An arginine stands out at this site on the target, an SH3 domain-containing protein from Nocardiopsis: its charged side chain follows a run of hydrophobic residues along a strand. Every structure and binding outcome described here comes from computation, and none from an assay.

Target sequence: MRILQGAGAAACAAVLAMAPVQAAQAGEPVCEQVASARDSTGATLWIETCDPYAVRAGGENLAPGATVVLREAGKGMYLAEATVAEGEDWAVTEYWSGYVGYGEDRPYGHVATVDIGDGNELILRDF

Starting 63-residue minibinder: MTFIFASLDDALEVLDRLHAEGYDIDFQMLRKNGKIYLMIEDEDLKDPVHDIADDLNIELEEV

Predicted structure:
């Protein structure tokens, strides 16, 4: 599947590609991780945004059943979630891109959370 | 240093105000035993955090 190697490829046991996609091609979204956190047990949580208009969250070193939840900051509106499947240790939400007409009035950013056991949560606020 | 808030909304309100006032904030945050722990490395933010919480009438505990 993905061949690639490396660090940062999100796919179990798989690699793509390939040429560095350094320069965005026409129409291709430009995405970057805008925030990340790690707890003392190694669990991670991150938020990625793209231009144009998309956001998702994910995490690694998570227990099966842990759920990554992504919300808009202001009023906490739910945007997306993903649960770690049995046998895996990571989850990534689908992209949420409901900011059509986003313009210069971007929302107040995002909050992501993930269960890290014993009723505790890792919490991430991007800006 | 660590600040403990009773709710996520309180912690976020303080964080958002720090950001709006132009502070560069490197922090981590987690919920533990029902409370929100906000961990900030930069000790220069100590007084701003307290000042903002007071202005917003938000209780917090520093540890």
């Amino acid at each position: 599947m993905r061949i690639l190697q490396g660090a940062g490829a999100a796919a179990c046991a798989a690699v793509l590609a390939m040429a560095p996609v350094q320069a965005a091609q026409a129409g291709e979204p430009v995405c970057e991780q805008v925030a990340s956190a790690r707890d003392s047990t190694g669990a991670t949580l991150w938020i990625e945004t793209c231009d144009p208009y998309a956001v998702r969250a994910g995490g690694e070193n998570l227990a099966p059943g842990a759920t990554v939840v992504l919300r808009e900051a202001g009023k906490g509106m739910y945007l997306a979630e993903a649960t770690v499947a049995e046998g895996e240790d990571w989850a990534v939400t689908e992209y949420w891109s409901g900011y059509v007409g986003y313009g210069e009035d971007r929302p107040y950013g995002h909050v992501a959370t993930v269960d890290i056991g014993d009723g505790n949560e890792l919490i991430l606020r991007d800006f | 240093m660590t600040f403990i808030f009773a709710s996520l909304d309180d912690a976020l309100e303080v964080l958002d105000r720090l950001h709006a006032e132009g502070y560069d904030i490197d922090f981590q945050m987690l919920r533990k035993n029902g409370k929100i722990y906000l961990m900030i490395e930069d000790e220069d933010l100590k007084d701003p955090v307290h000042d903002i919480a007071d202005d917003l009438n938000i209780e917090l505990e520093e540890v």

That arginine, target Arg125, faces the binder's first helix, while the binder's second strand pairs with the target backbone at Glu121 and Ile123. All substitutions are in the binder, and each design is compared with its parent, the best design so far.

## Design 1

Q: Does the p.Gln28Leu + p.Asp47Gln variant hold onto the target as well as before?

A: Yes, and it is predicted to hold even better. On the second strand, Gln28 hydrogen-bonds to the backbone of target Arg38, whereas Leu28 only grazes target Ala37, Arg38, Asp39 and Leu122. Binder Leu30 now rests against target Leu122, suggesting a better hydrophobic fit. Position 47, in the second helix, makes no lasting contact either way, but neither substitution is tested alone. Both are carried forward.

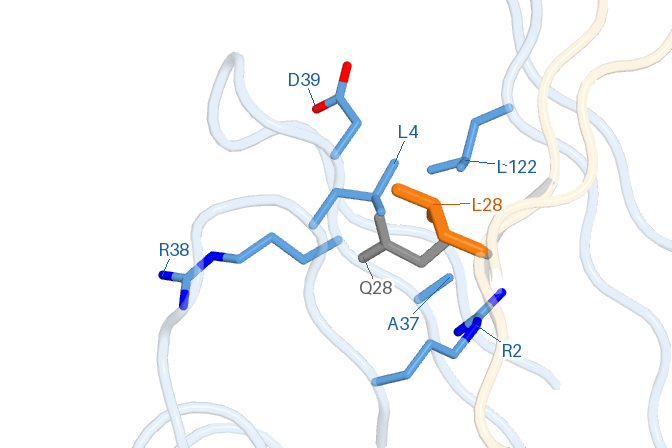
p.Gln28Leu near target Arg38, Asp39 and Leu122, with the old binder laid onto the new pose (old side chain gray, new orange, target residues blue). Only one of the repeated predictions is pictured each time, with dashes for its possible hydrogen bonds; a bond that most other predictions lack is treated as absent in the text.

## Design 2

Q: What's the likely effect of p.Asp26Phe?

A: Likely a loss in binding. Neither side chain at this loop position engages the target steadily, so the contacts leave the loss unexplained.

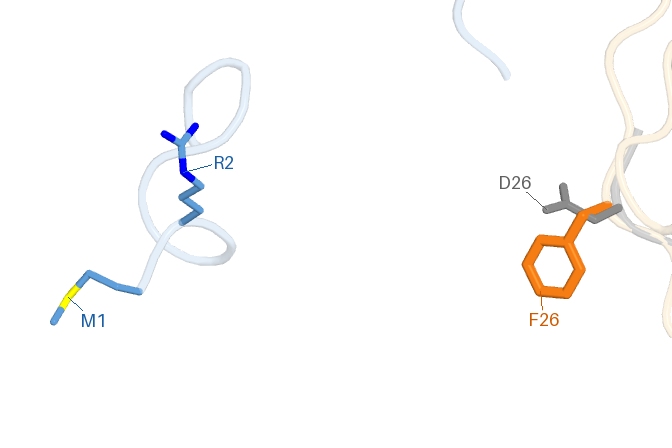
p.Asp26Phe with target Met1 and Arg2.

## Design 3

Q: I'm curious: does p.Leu12Lys + p.Asp16Glu leave the target bound more firmly?

A: No, far less firmly in the prediction, which finds no reliable binding position. In the parent's first helix, Leu12 lies against target Val111 and Arg125, and Asp16 forms a salt bridge with that arginine. Lysine may bring an unwelcome positive charge, and the longer glutamate may misalign the bridge.

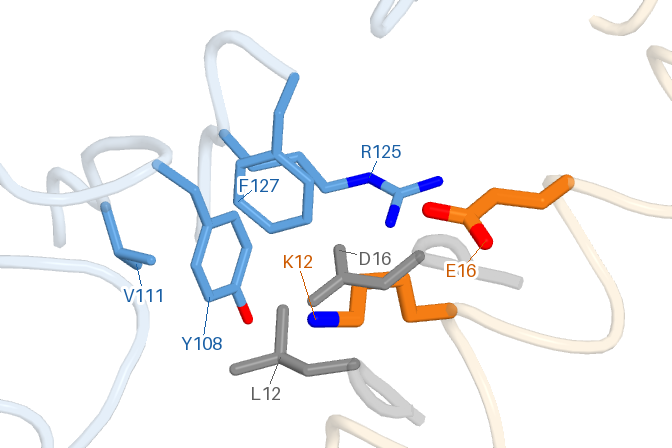
p.Leu12Lys + p.Asp16Glu with target Val111 and Arg125.

## Design 4

Q: Which bin fits p.Glu41Leu: stronger binder, weaker binder or no change?

A: Weaker binder, as modelled. This loop position has no stable target contact before or after, so the interface offers no explanation.

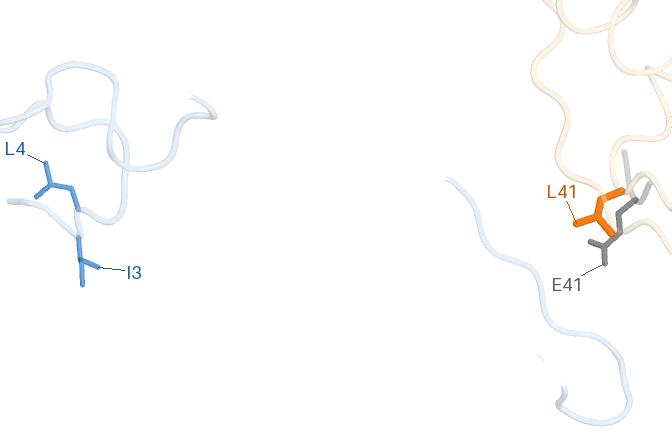
p.Glu41Leu with target Ile3 and Leu4.

## Design 5

Q: Does p.Phe5Tyr weaken or strengthen association with the target?

A: It is predicted to do neither appreciably. Both rings, on the first strand, sit clear of the target. The parent keeps Phe5.

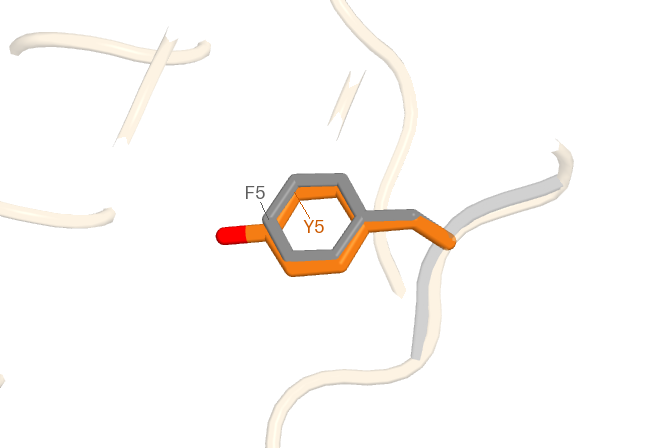
p.Phe5Tyr, with no target residue close enough to draw.

## Design 6

Q: How does p.Asp16Tyr affect the thermodynamic favourability of binding?

A: It is predicted to fall sharply, and the binder cannot be placed with confidence. Bulky, neutral tyrosine cannot reproduce Asp16's salt bridge to target Arg125, which suggests that this pairing anchors the helix.

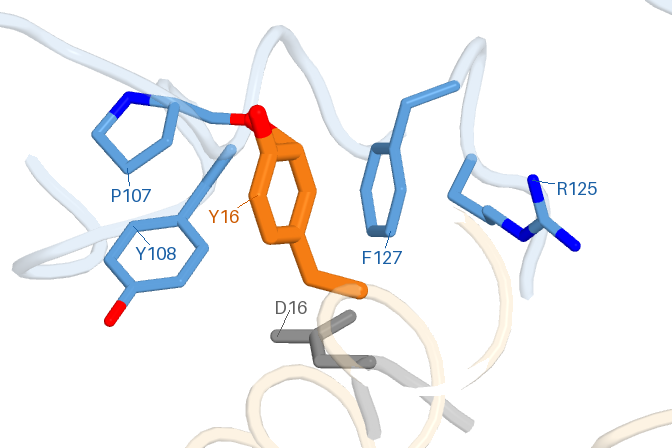
p.Asp16Tyr with target Tyr108, Arg125 and Phe127.

## Design 7

Q: Does the p.Leu12Lys + p.Leu28Met variant hold on as well as the parent?

A: No, its predicted hold is much poorer. No trustworthy complex emerges to compare with Leu12's packing on target Val111 and Arg125 or Leu28's light contacts. Lys12, shared with design 3, is the natural suspect, though it is never tested alone.

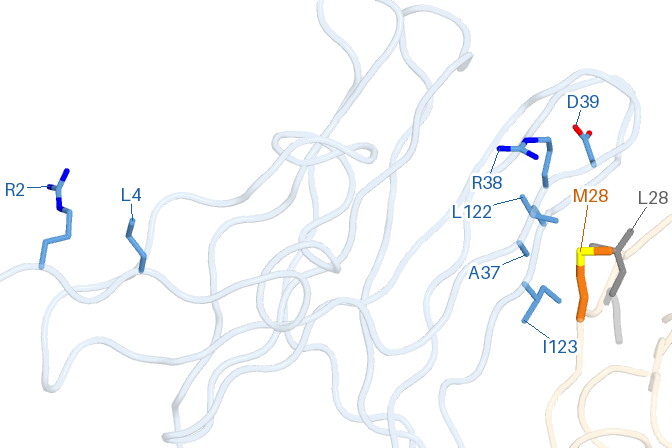
p.Leu28Met with target Arg38, Asp39 and Leu122.

## Design 8

Q: What's the likely effect of p.Leu30Met + p.Arg31His?

A: Likely a large loss in binding. On the second strand, Met30 still meets target Leu122, and His31 keeps the backbone hydrogen bond to target Glu121. However, Arg31's salt bridge to that glutamate disappears and the binder shifts, with its Leu15 meeting target Phe127. The shorter, mostly neutral histidine may be responsible, though methionine could contribute.

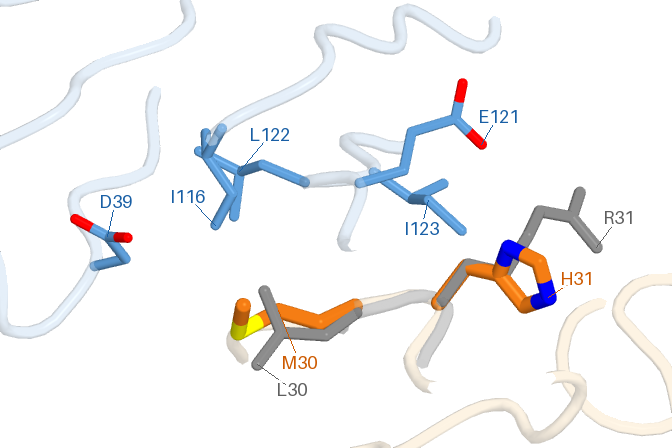
p.Leu30Met + p.Arg31His with target Glu121 and Leu122.

## Design 9

Q: Does p.Asp26Met + p.Ile36Val leave the target bound more firmly than the parent does?

A: No, much less firmly, by prediction. Loop position 26 still lacks a steady contact, third-strand position 36 still just brushes target Ile123, and binder Leu15 gains contact with target Arg125. None of this explains the drop. Together with design 2, it hints that Asp26 may support the binder's own loop.

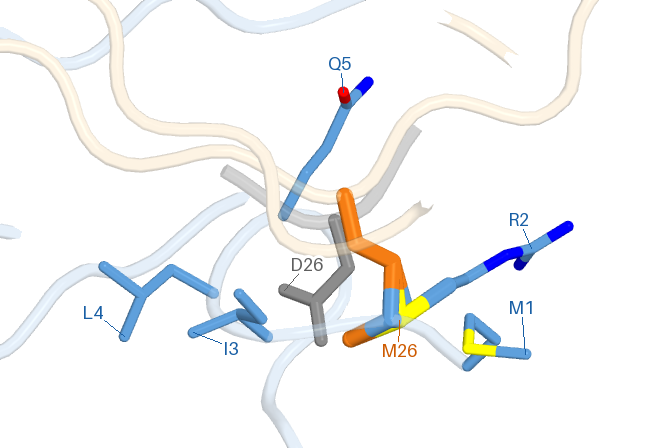
p.Asp26Met with target Met1 through Gln5.

## Design 10

Q: Does p.Glu41Asp sort as a stronger binder, a weaker binder or no change?

A: Essentially no predicted change. The loop residue shortens, keeps its charge and still makes no lasting target contact. Given design 4, an acid may suit this position better than leucine. The parent keeps Glu41.

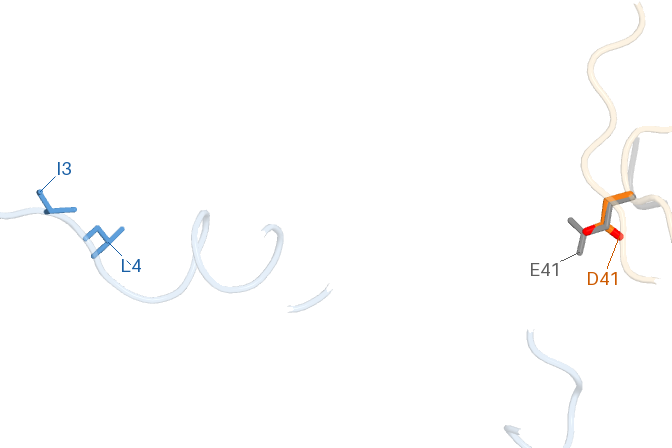
p.Glu41Asp with target Ile3 and Leu4.

## Design 11

Q: Does p.Phe27Trp + p.Leu28Ile weaken or strengthen the association?

A: It weakens the modelled association. Loop residue Phe27 leans on target Phe127, whereas Trp27 meets target Leu124 and Arg125, and binder Leu15 picks up the contact with target Phe127. Ile28 only skims target Arg38 and Leu122. Either the larger ring or isoleucine's branching near the backbone could fit less well.

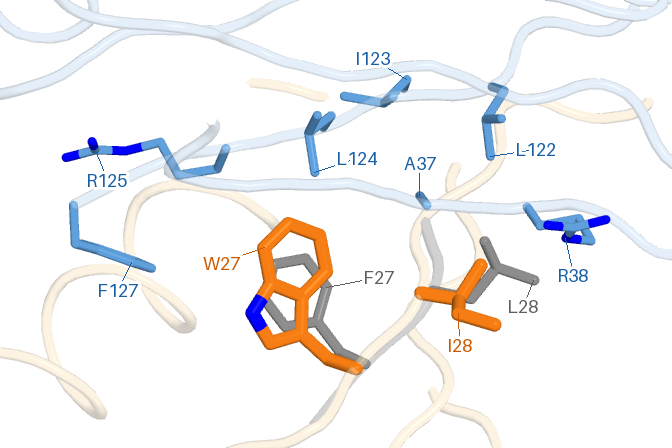
p.Phe27Trp + p.Leu28Ile with target Leu122, Leu124, Arg125 and Phe127.

## Design 12

Q: How is the favourability of binding affected by p.Leu8Lys?

A: It is computed to go down. Like leucine, lysine reaches target Ile123 from the first helix, but probably pays for bringing charge to a hydrophobic patch. New packing of binder Leu15 with target Arg125 and Phe127, and of binder Arg31 with target Glu121, does not compensate.

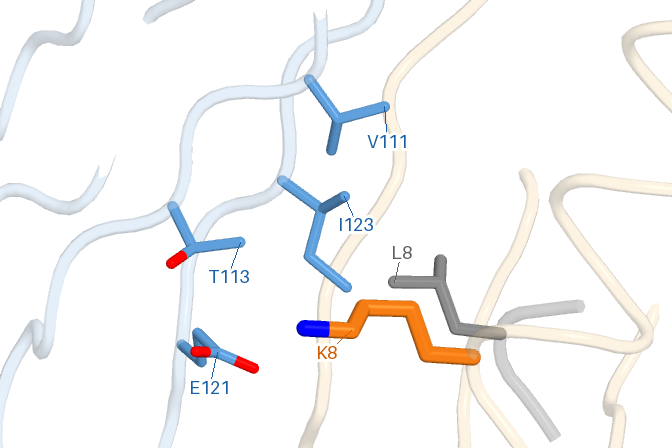
p.Leu8Lys with target Val111, Glu121 and Ile123.

## Design 13

Q: With p.Phe27Glu + p.Leu28Ser, does the binder still hold on as well?

A: No, it is expected to hold far less well, and its placement becomes uncertain. Polar side chains replace the ring against target Phe127 and the leucine near target Leu122, plausibly stripping away hydrophobic cover.

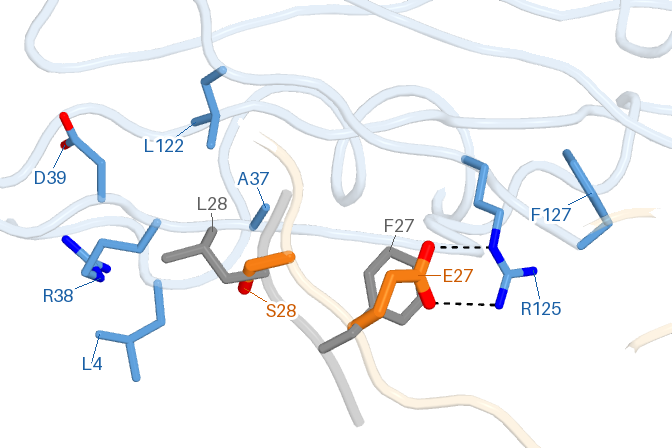
p.Phe27Glu + p.Leu28Ser with target Leu122, Arg125 and Phe127.

## Design 14

Q: What's the likely effect of p.Phe27Tyr?

A: Likely a gain in binding. Position 27 trades packing against target Phe127 for a hydrogen bond to the backbone of target Arg125, presumably through the added hydroxyl. Binder Leu15 now covers target Phe127, and binder Leu28 settles against target Asp39. The new bond may help seat the loop. Tyr27 is carried forward.

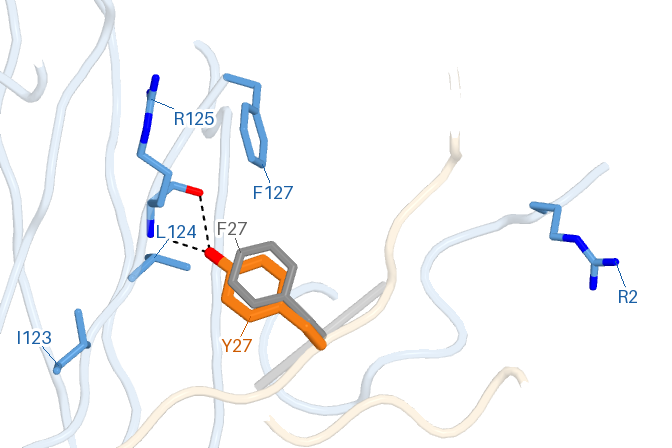
p.Phe27Tyr with target Arg125 and Phe127.

## Design 15

Q: I'd appreciate your insight: does p.Leu28Phe leave the target more firmly bound?

A: No, the predicted grip is far looser. Leu28 contacts target Asp39 and Leu122, while Phe28 contacts target Ala37 and Leu122. Binder Leu15 loses target Phe127, although binder Tyr27 and Arg31 gain packing. The ring may be too bulky to fit without disturbing its neighbours.

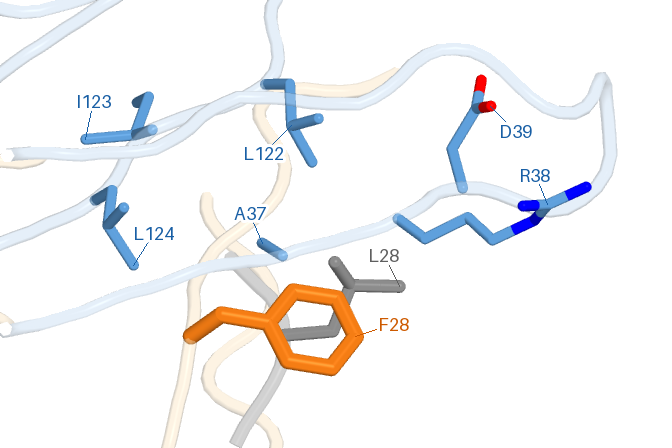
p.Leu28Phe with target Ala37, Asp39 and Leu122.

## Design 16

Q: Where does p.Asp16Ser + p.Tyr27Phe belong: stronger binder, weaker binder or no change?

A: A much weaker predicted binder, with no dependable bound arrangement. The substitutions remove the charge and the hydroxyl that engage target Arg125. Since design 1 docks with Phe27, Ser16 is probably the main cause.

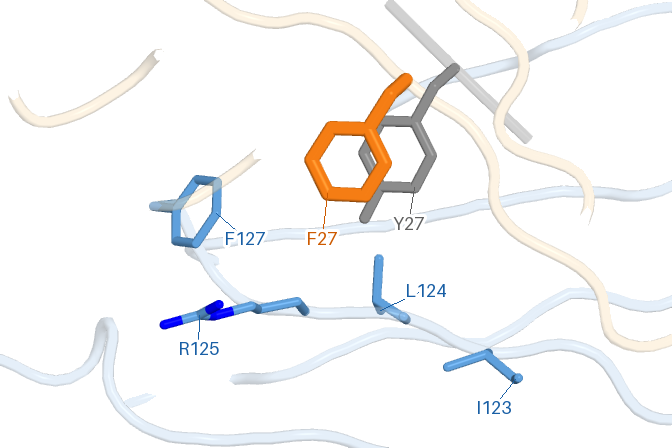
p.Tyr27Phe with target Arg125 and Phe127.

## Design 17

Q: Does p.Leu15Phe + p.His19Gln weaken or strengthen the association?

A: It greatly weakens the computed association. In the first helix, Leu15 touches target Arg125 and Phe127, but Phe15 keeps only the arginine. Gln19, like His19, meets target Phe127. Poorer packing around that ring is a plausible cause, and either substitution could contribute.

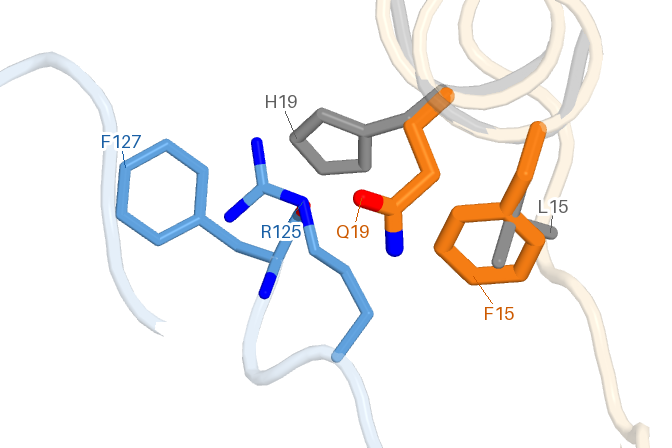
p.Leu15Phe + p.His19Gln with target Arg125 and Phe127.

## What the target wants

The best design is design 14, carrying p.Phe27Tyr + p.Gln28Leu + p.Asp47Gln. It is predicted to bind far better than the starting minibinder, with a confidently modelled interface.

Final sequence: MTFIFASLDDALEVLDRLHAEGYDIDYLMLRKNGKIYLMIEDEDLKQPVHDIADDLNIELEEV

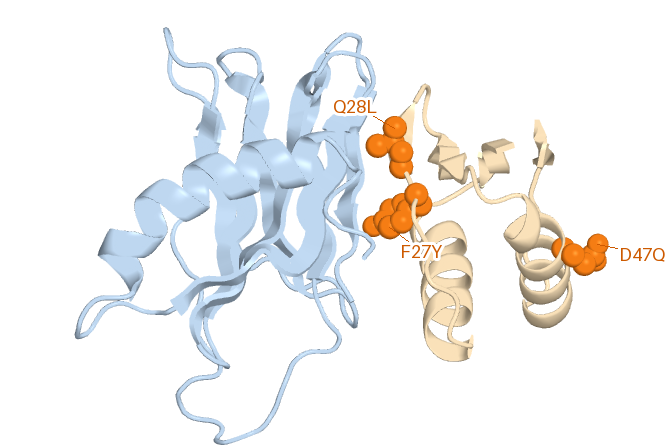
The final complex, with the target pale blue, the binder pale orange and side chains that differ from the start as orange spheres.

The predictions favour a binder that surrounds target Arg125, with Asp16 pairing with its charge, Leu12 and Leu15 lying against it, and Tyr27 hydrogen-bonding to its backbone. Nearby, binder Leu15 and His19 cover target Phe127, and hydrophobic Leu8 covers target Ile123.

They also favour a paired strand, with the backbones of binder Met29 and Arg31 bonded to target Ile123 and Glu121. Leucines at binder positions 28 and 30 meet target Leu122, Arg31 supplies a positive charge for target Glu121, and Lys32 rests against target Asn120.

They argue against lysine at binder position 8, phenylalanine at 28 and giving up Asp16. Paired substitutions cast less certain suspicion on Lys12, His31, polar replacements at 27 and 28, and changes at 15 and 19. The binder's acids at 26 and 41 also seem worth keeping, even though neither steadily touches the target.